# A nanobody against the helical face of a DUF357 protein

An aspartate lay between two groups of helical residues at this site on an archaeal DUF357 domain-containing protein, offering a hydrogen-bond acceptor beside nonpolar side chains. The binder was a nanobody, numbered sequentially here rather than by an antibody scheme. All structures were computer models, and every effect on binding was predicted from them, not measured.

Target sequence: MKLTEELNNEIEKHSIMMDKVFKNIRLLMKEKGFTEFYELALSYYKDSIHFRTKNMLVQSFEALIISWAYIDAGLKLDILELTDDSLKKYFTIE

Starting nanobody: QVQLQESGGGLVQPGGSLRLSCAASGTITLDGLVGWYRQAPGKERELVASINSLDTTSYAESVEGRFTISRDNVKNTLYLQMNSLKPEDTAMYYCRDYTRDSWGQGTQVTVSS

The two are predicted to dock like this:
């Protein structure tokens, strides 16, 4: 499998996962400073989509991982909550 | 078994417009991450436009400003409005549902001078 094919497959897998996550996430803590975990995660996810359609695969994958990391941190800190338990397997929260 | 069906392709002069449709059937819904791809003869299939479950749209550089992706969740249909068509837009156009990794059969767009 070519490196570019492998990278495309990883981008697609993570994109599908993150799309489900954003449909099933709730912000628990709305105080100053906490909303950034959701807002930055969403911004990076949107950037990844833009990079993907520009065939900027490395930047797309990087943005997806950063988006994931903000969600994972927010979940660990009880700033965010998943509303679909089946998605917990993608994160380090248990 | 065909679960996604493209339509709206055809022959058009440069500068013209076409609207492609992708209808989903069965259990497939087009309310998640979906996109339009194209493949010209001798070239690799390329992503042209995408729309996600939050309605964020994105476009390849070659079509930005000329093409618009949209969907109608009531009709379970994905659209691609193509304006200011150029000969280099000539290709087979495919819709894709990422969640089920499903592709349509394609619809031919030919832009001839």
């Amino acid at each position: 499998m070519k490196l570019t094919e492998e990278l495309n497959n990883e981008i697609e897998k993570h994109s599908i996962m993150m799309d489900k996550v954003f449909k099933n996430i709730r912000l628990l803590m709305k105080e100053k400073g906490f909303t950034e975990f959701y807002e930055l995660a969403l911004s990076y996810y949107k950037d990844s989509i833009h990079f993907r359609t520009k065939n900027m695969l490395v930047q797309s994958f990087e943005a997806l991982i950063i988006s994931w990391a903000y969600i994972d941190a927010g979940l660990k800190l009880d700033i965010l909550e998943l509303t679909d338990d089946s998605l917990k397997k993608y994160f380090t929260i248990e | 078994q065909v679960q996604l069906q493209e339509s709206g392709g055809g022959l058009v002069q440069p500068g013209g417009s076409l609207r492609l449709s992708c209808a989903a059937s069965g259990t497939i819904t087009l309310d998640g991450l979906v996109g339009w791809y194209r493949q010209a003869p001798g070239k690799e299939r390329e992503l042209v436009a995408s729309i996600n479950s939050l309605d964020t749209t994105s476009y390849a550089e070659s079509v930005e400003g000329r093409f618009t992706i949209s969907r109608d969740n009531v009709k379970n249909t994905l659209y691609l409005q193509m304006n200011s068509l150029k000969p280099e837009d000539t290709a087979m156009y495919y819709c894709r549902d990422y969640t089920r990794d499903s592709w349509g059969q394609g619809t031919q767009v030919t832009v001839s001078s």

That aspartate, D19, accepted hydrogen bonds from the nanobody's S53. Other CDR2 residues lay against the target's F22 and its helix from K46 to K54. Nanobody R96 and E64 formed salt bridges with target E12 and K54, respectively. All mutations below were in the nanobody.

## Contacts across the CDR loops

The first variant combined D31N, S58G and T99Y. D31 had no steady contact, S58 packed against target I49, H50 and T53 and hydrogen-bonded to T53, and T99 grazed target I16 and K20. The predicted loss was large. No reliable pose emerged, and no single mutation could be blamed.

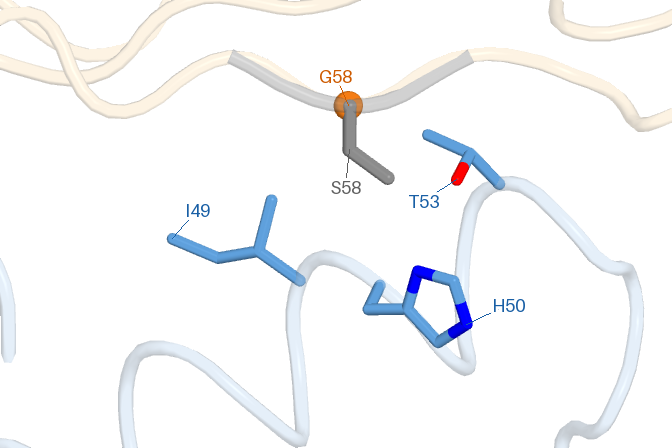
S58G overlaid on the earlier pose near I49, H50 and T53, with the old side chain gray, the new one orange and target residues blue. These views use one predicted model apiece and draw its polar contacts as dashes; the discussion ignores those that don't recur across predictions.

D31E, S58R and Y98I changed two of the same positions along with Y98, which rested on target E12 and I16. This variant was expected to reduce affinity sharply, and its placement was uncertain. Arginine may have been too bulky for position 58, close against the helix.

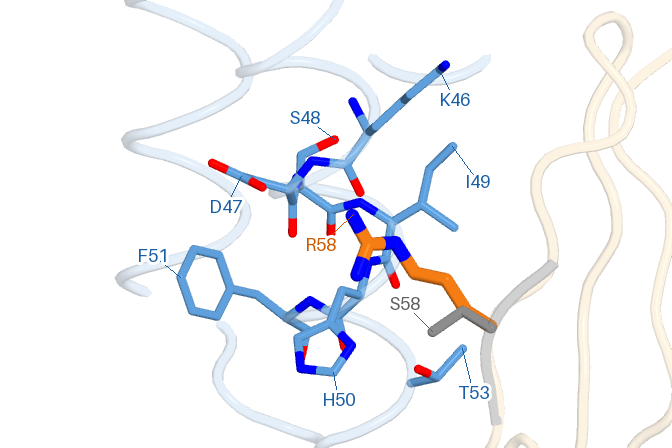
S58R overlaid on the earlier pose near target I49, H50 and T53.

Y98F alone removed the hydroxyl from the ring lying on target E12 and I16. It brought a predicted loss, again without a dependable pose. A polar group may suit the neighborhood of E12, although Y98 had shown no hydrogen bond to the target.

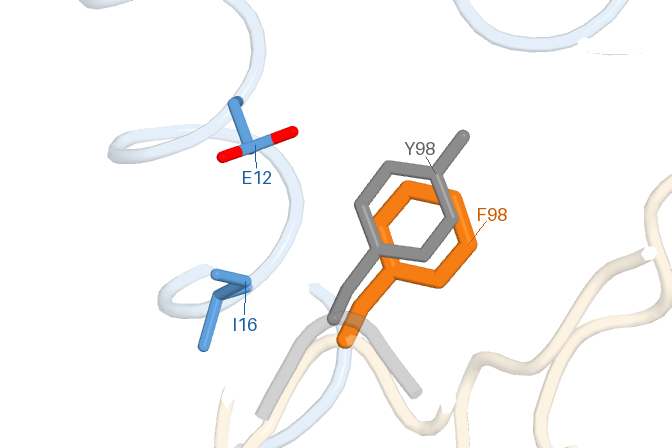
Y98F beside target E12 and I16.

T99Y alone replaced the threonine that only brushed target I16 and K20. It was expected to enhance affinity greatly, and became the best design so far. Y99 packed against target I16, D19 and K20 and hydrogen-bonded to D19. The longer side chain probably filled space that threonine could not reach.

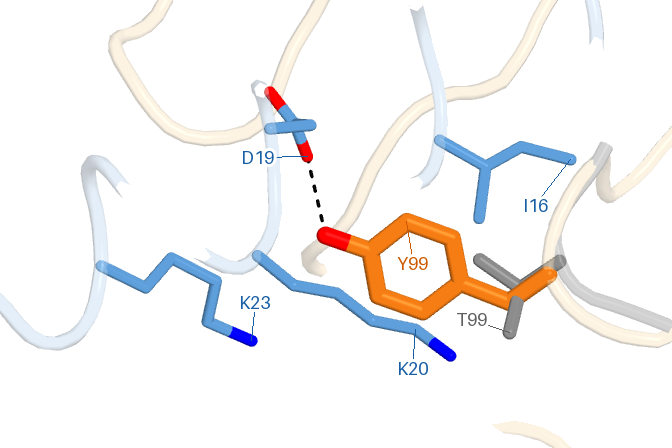
T99Y among target I16, D19, K20 and K23.

## CDR2 along the target helix

With Y99 carried forward, N52R, L54F and T56N were introduced together. N52 had touched target I49, L54 had touched F22, and T56 had touched K46 and I49. A large predicted loss followed, with no trustworthy pose. The larger side chains may have crowded the loop, and arginine added positive charge near a lysine-rich surface.

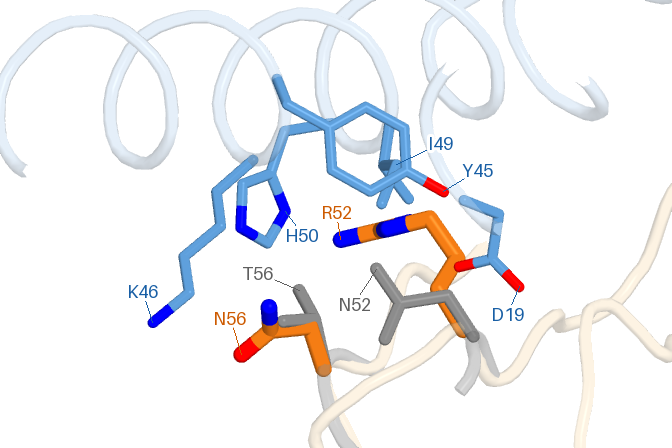
N52R and T56N overlaid on the earlier pose near target D19, Y45, K46 and I49.

Next came T56S, T57S and Y59K. T56 packed on target K46 and I49, T57 skimmed H50, and the Y59 backbone hydrogen-bonded to T53 and K54. Affinity was expected to fall steeply. S56 hardly reached K46, S57 made no steady contact, and K59 kept only the T53 bond. Nanobody S58 also lost its hydrogen bonds to target H50 and T53. This looser hold on the helix apparently outweighed new contacts with target D19 and L42.

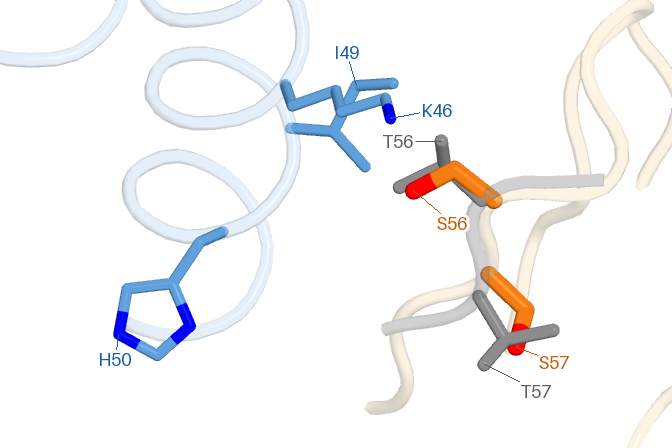
T56S and T57S beside target K46, I49 and H50.

Another variant carried S50T, S58A and Y99W. S50 lightly touched target I49 and T53, S58 hydrogen-bonded to H50 and T53, and Y99 lay over I16, D19 and K20. Predicted affinity was essentially unchanged, so the variant was not kept. T50 remained peripheral, while A58 preserved the packing without the hydrogen bonds. W99 still bonded to D19 but traded I16 for K23, and nanobody L33 gained contact with D19. Small gains and losses may have canceled.

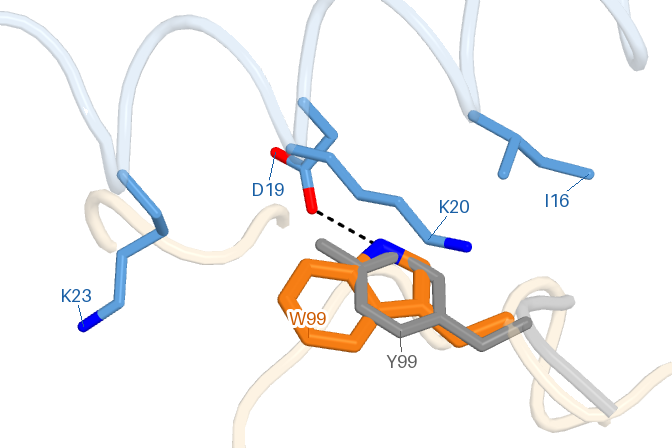
Y99W among target I16, D19, K20 and K23.

## CDR1 and CDR3 around the aspartate

L33K put a charge in place of the leucine resting on target S15. This single mutation caused a large predicted loss and left the pose unresolved. Despite the nearby acidic D19, the position seemed to need a nonpolar side chain, perhaps because lysine is costly to bury.

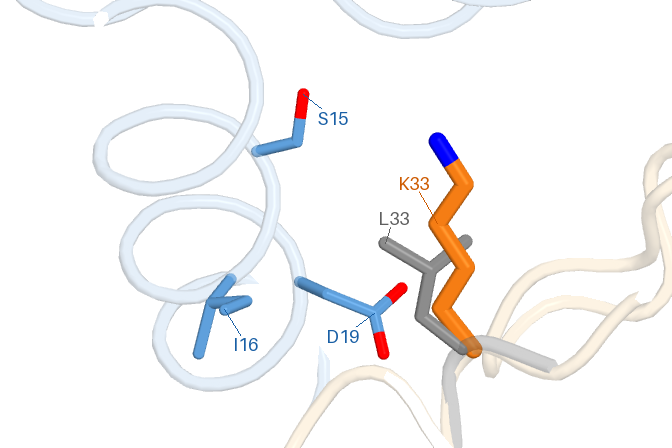
L33K overlaid on the earlier pose near target S15, I16 and D19.

L33F, N52Y and Y99F altered the residues touching target S15, I49 and the I16–K20 patch, respectively. There was no appreciable predicted gain or loss, and the best design so far stood. F33 extended to target I16 and D19, and Y52 also reached D19. F99 packed on D19, K20 and K23 without a hydrogen bond, while nanobody L47 and T56 lost contacts along the other helix. Added aromatic packing may have offset these losses.

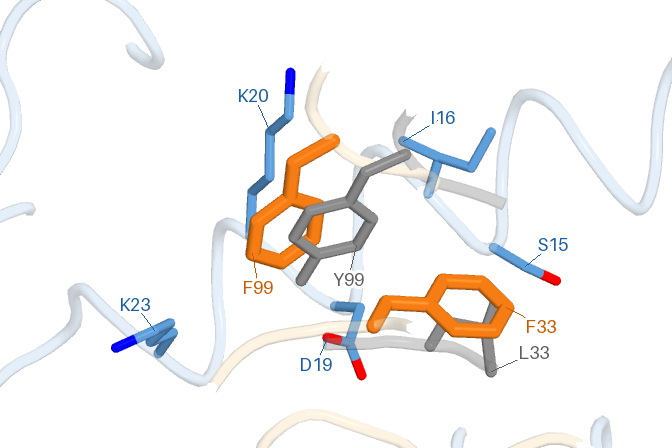
Y99F and L33F beside target S15, I16, D19, K20 and K23.

D31V, Y98R and Y99D replaced an aspartate that now grazed target K23 and the tyrosines covering E12, I16, D19 and K20. The combination was expected to reduce affinity greatly and gave no reliable pose. Both rings were gone from I16, and the nanobody's new D99 may have been repelled by target D19.

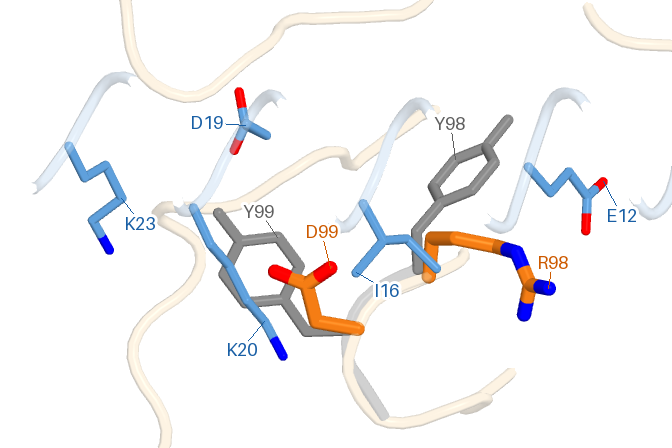
Y99D and Y98R overlaid on the earlier pose near target E12, I16, D19 and K20.

## The close approach of CDR2

D31Q, S53N and S58R were then combined. D31 had skimmed target K23, S53 had hydrogen-bonded to D19 and packed on K23, and S58 had bonded to H50 and T53. The predicted loss was severe, and the pose uncertain. Both serines sat close to the target, where longer replacements may not have fitted.

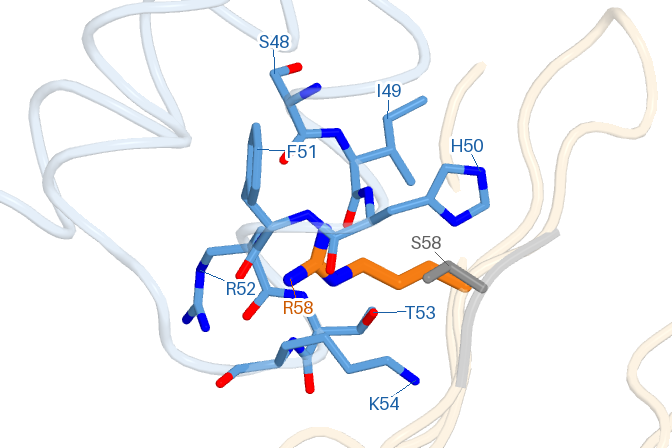
S58R overlaid on the earlier pose near target I49, H50, R52 and T53.

Y59R changed a residue that held target T53 and K54 through its backbone. Predicted affinity stayed about level, and the mutation was not retained. R59 kept the T53 bond alone. Contact through the backbone probably made the side chain's identity less important.

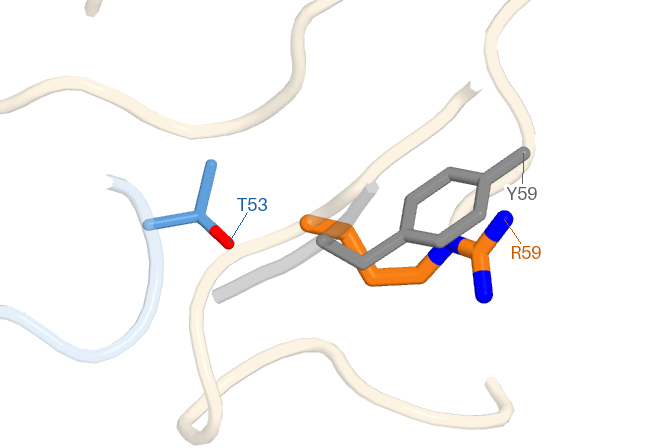
Y59R beside target T53.

The next variant combined N52T, S58G and Y98T. N52 packed on target I49, S58 on I49, H50 and T53, and Y98 on E12 and I16. The result was a predicted gain, making this the best design so far. T52 reached target Y45 as well as I49, G58 only brushed the helix, and T98 kept I16. The backbone of nanobody T57 gained a hydrogen bond to target H50, although T56 left I49. Smaller side chains may have let the loops settle more favorably, but no mutation could be credited individually.

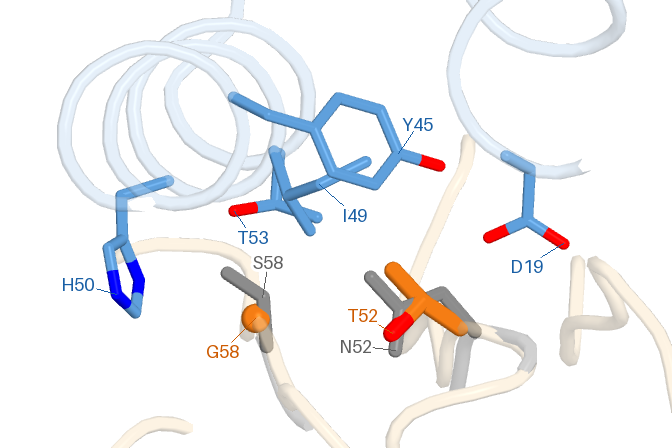
S58G and N52T near target Y45, I49, H50 and T53.

On this background, S53D, L54V and G58N changed the serine bonded to target D19, the leucine on F22 and the glycine beside I49, H50 and T53. They were expected to reduce affinity markedly, and no dependable pose was found. Plausible causes included repulsion from D19, a shorter reach toward F22 and crowding at position 58.

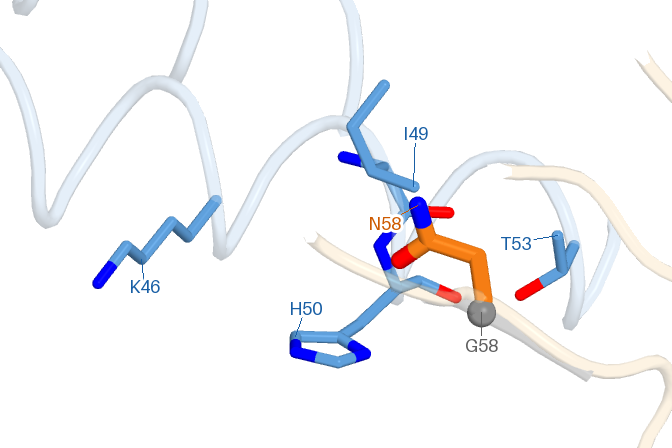
G58N overlaid on the earlier pose near target K46, I49, H50 and T53.

S50T alone added a methyl group to the serine grazing target I49 and T53. Predicted affinity hardly moved, and S50 was kept. Threonine made the same light contacts, apparently adding little, and the bond from nanobody T57 to target H50 disappeared.

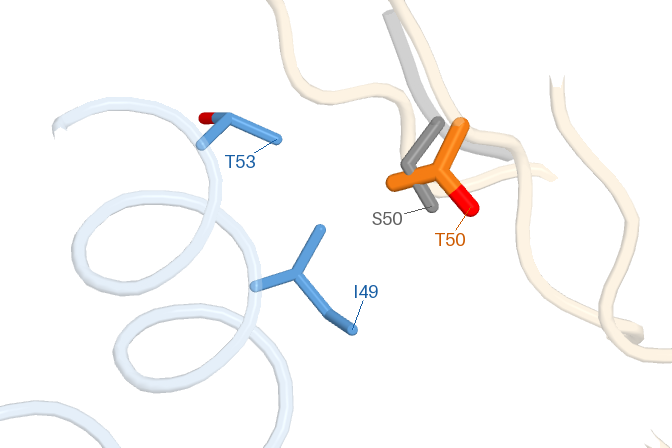
S50T beside target I49 and T53.

T56M lengthened the side chain resting on target K46. Its predicted effect was neutral, so it was not adopted. Methionine also reached target L42 and Y45, but this packing may have been offset by loss of the bond between nanobody T57 and target H50.

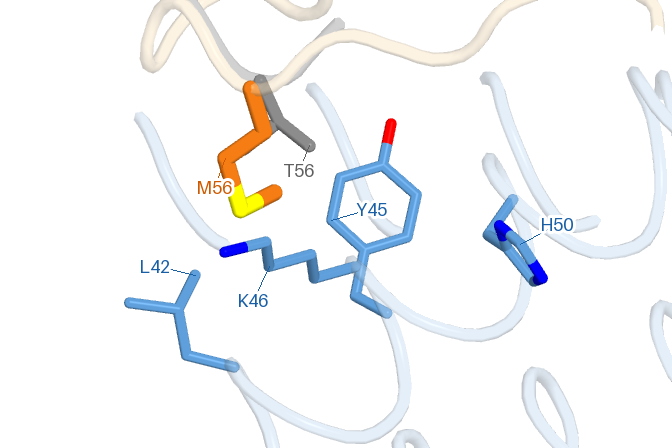
T56M among target L42, Y45, K46 and H50.

## What the target wants

The best design overall carried N52T, S58G, Y98T and T99Y. It had a confidently modeled interface and a large predicted gain over the start.

Final nanobody: QVQLQESGGGLVQPGGSLRLSCAASGTITLDGLVGWYRQAPGKERELVASITSLDTTGYAESVEGRFTISRDNVKNTLYLQMNSLKPEDTAMYYCRDTYRDSWGQGTQVTVSS

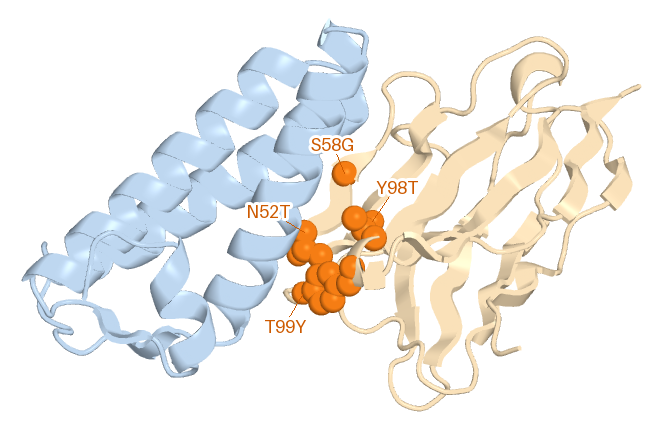
The whole final complex, with the target pale blue, the nanobody pale orange and the changed side chains as orange spheres.

The predictions favored an aromatic residue at nanobody position 99, against target D19 and K20. Tyrosine gave the only gain traced to a single mutation, while tryptophan and phenylalanine were tolerated in combinations. Position 33 suited a nonpolar residue against target S15. The best design also retained S53 bonded to target D19, L54 on F22, framework L47 on R52 and T53, and the salt bridges from R96 and E64, although none was tested alone.

Along target Y45 to K54, the models favored a compact CDR2, with threonine at 52, backbone hydrogen bonds from 57 and 59, and glycine, alanine or serine at 58. At 98, beside target I16, they accepted tyrosine or threonine. They argued against lysine at 33 and phenylalanine at 98. Less certainly, because these appeared only in combinations, they disfavored larger residues at 58, acidic residues facing target D19, and replacement of the nanobody's D31.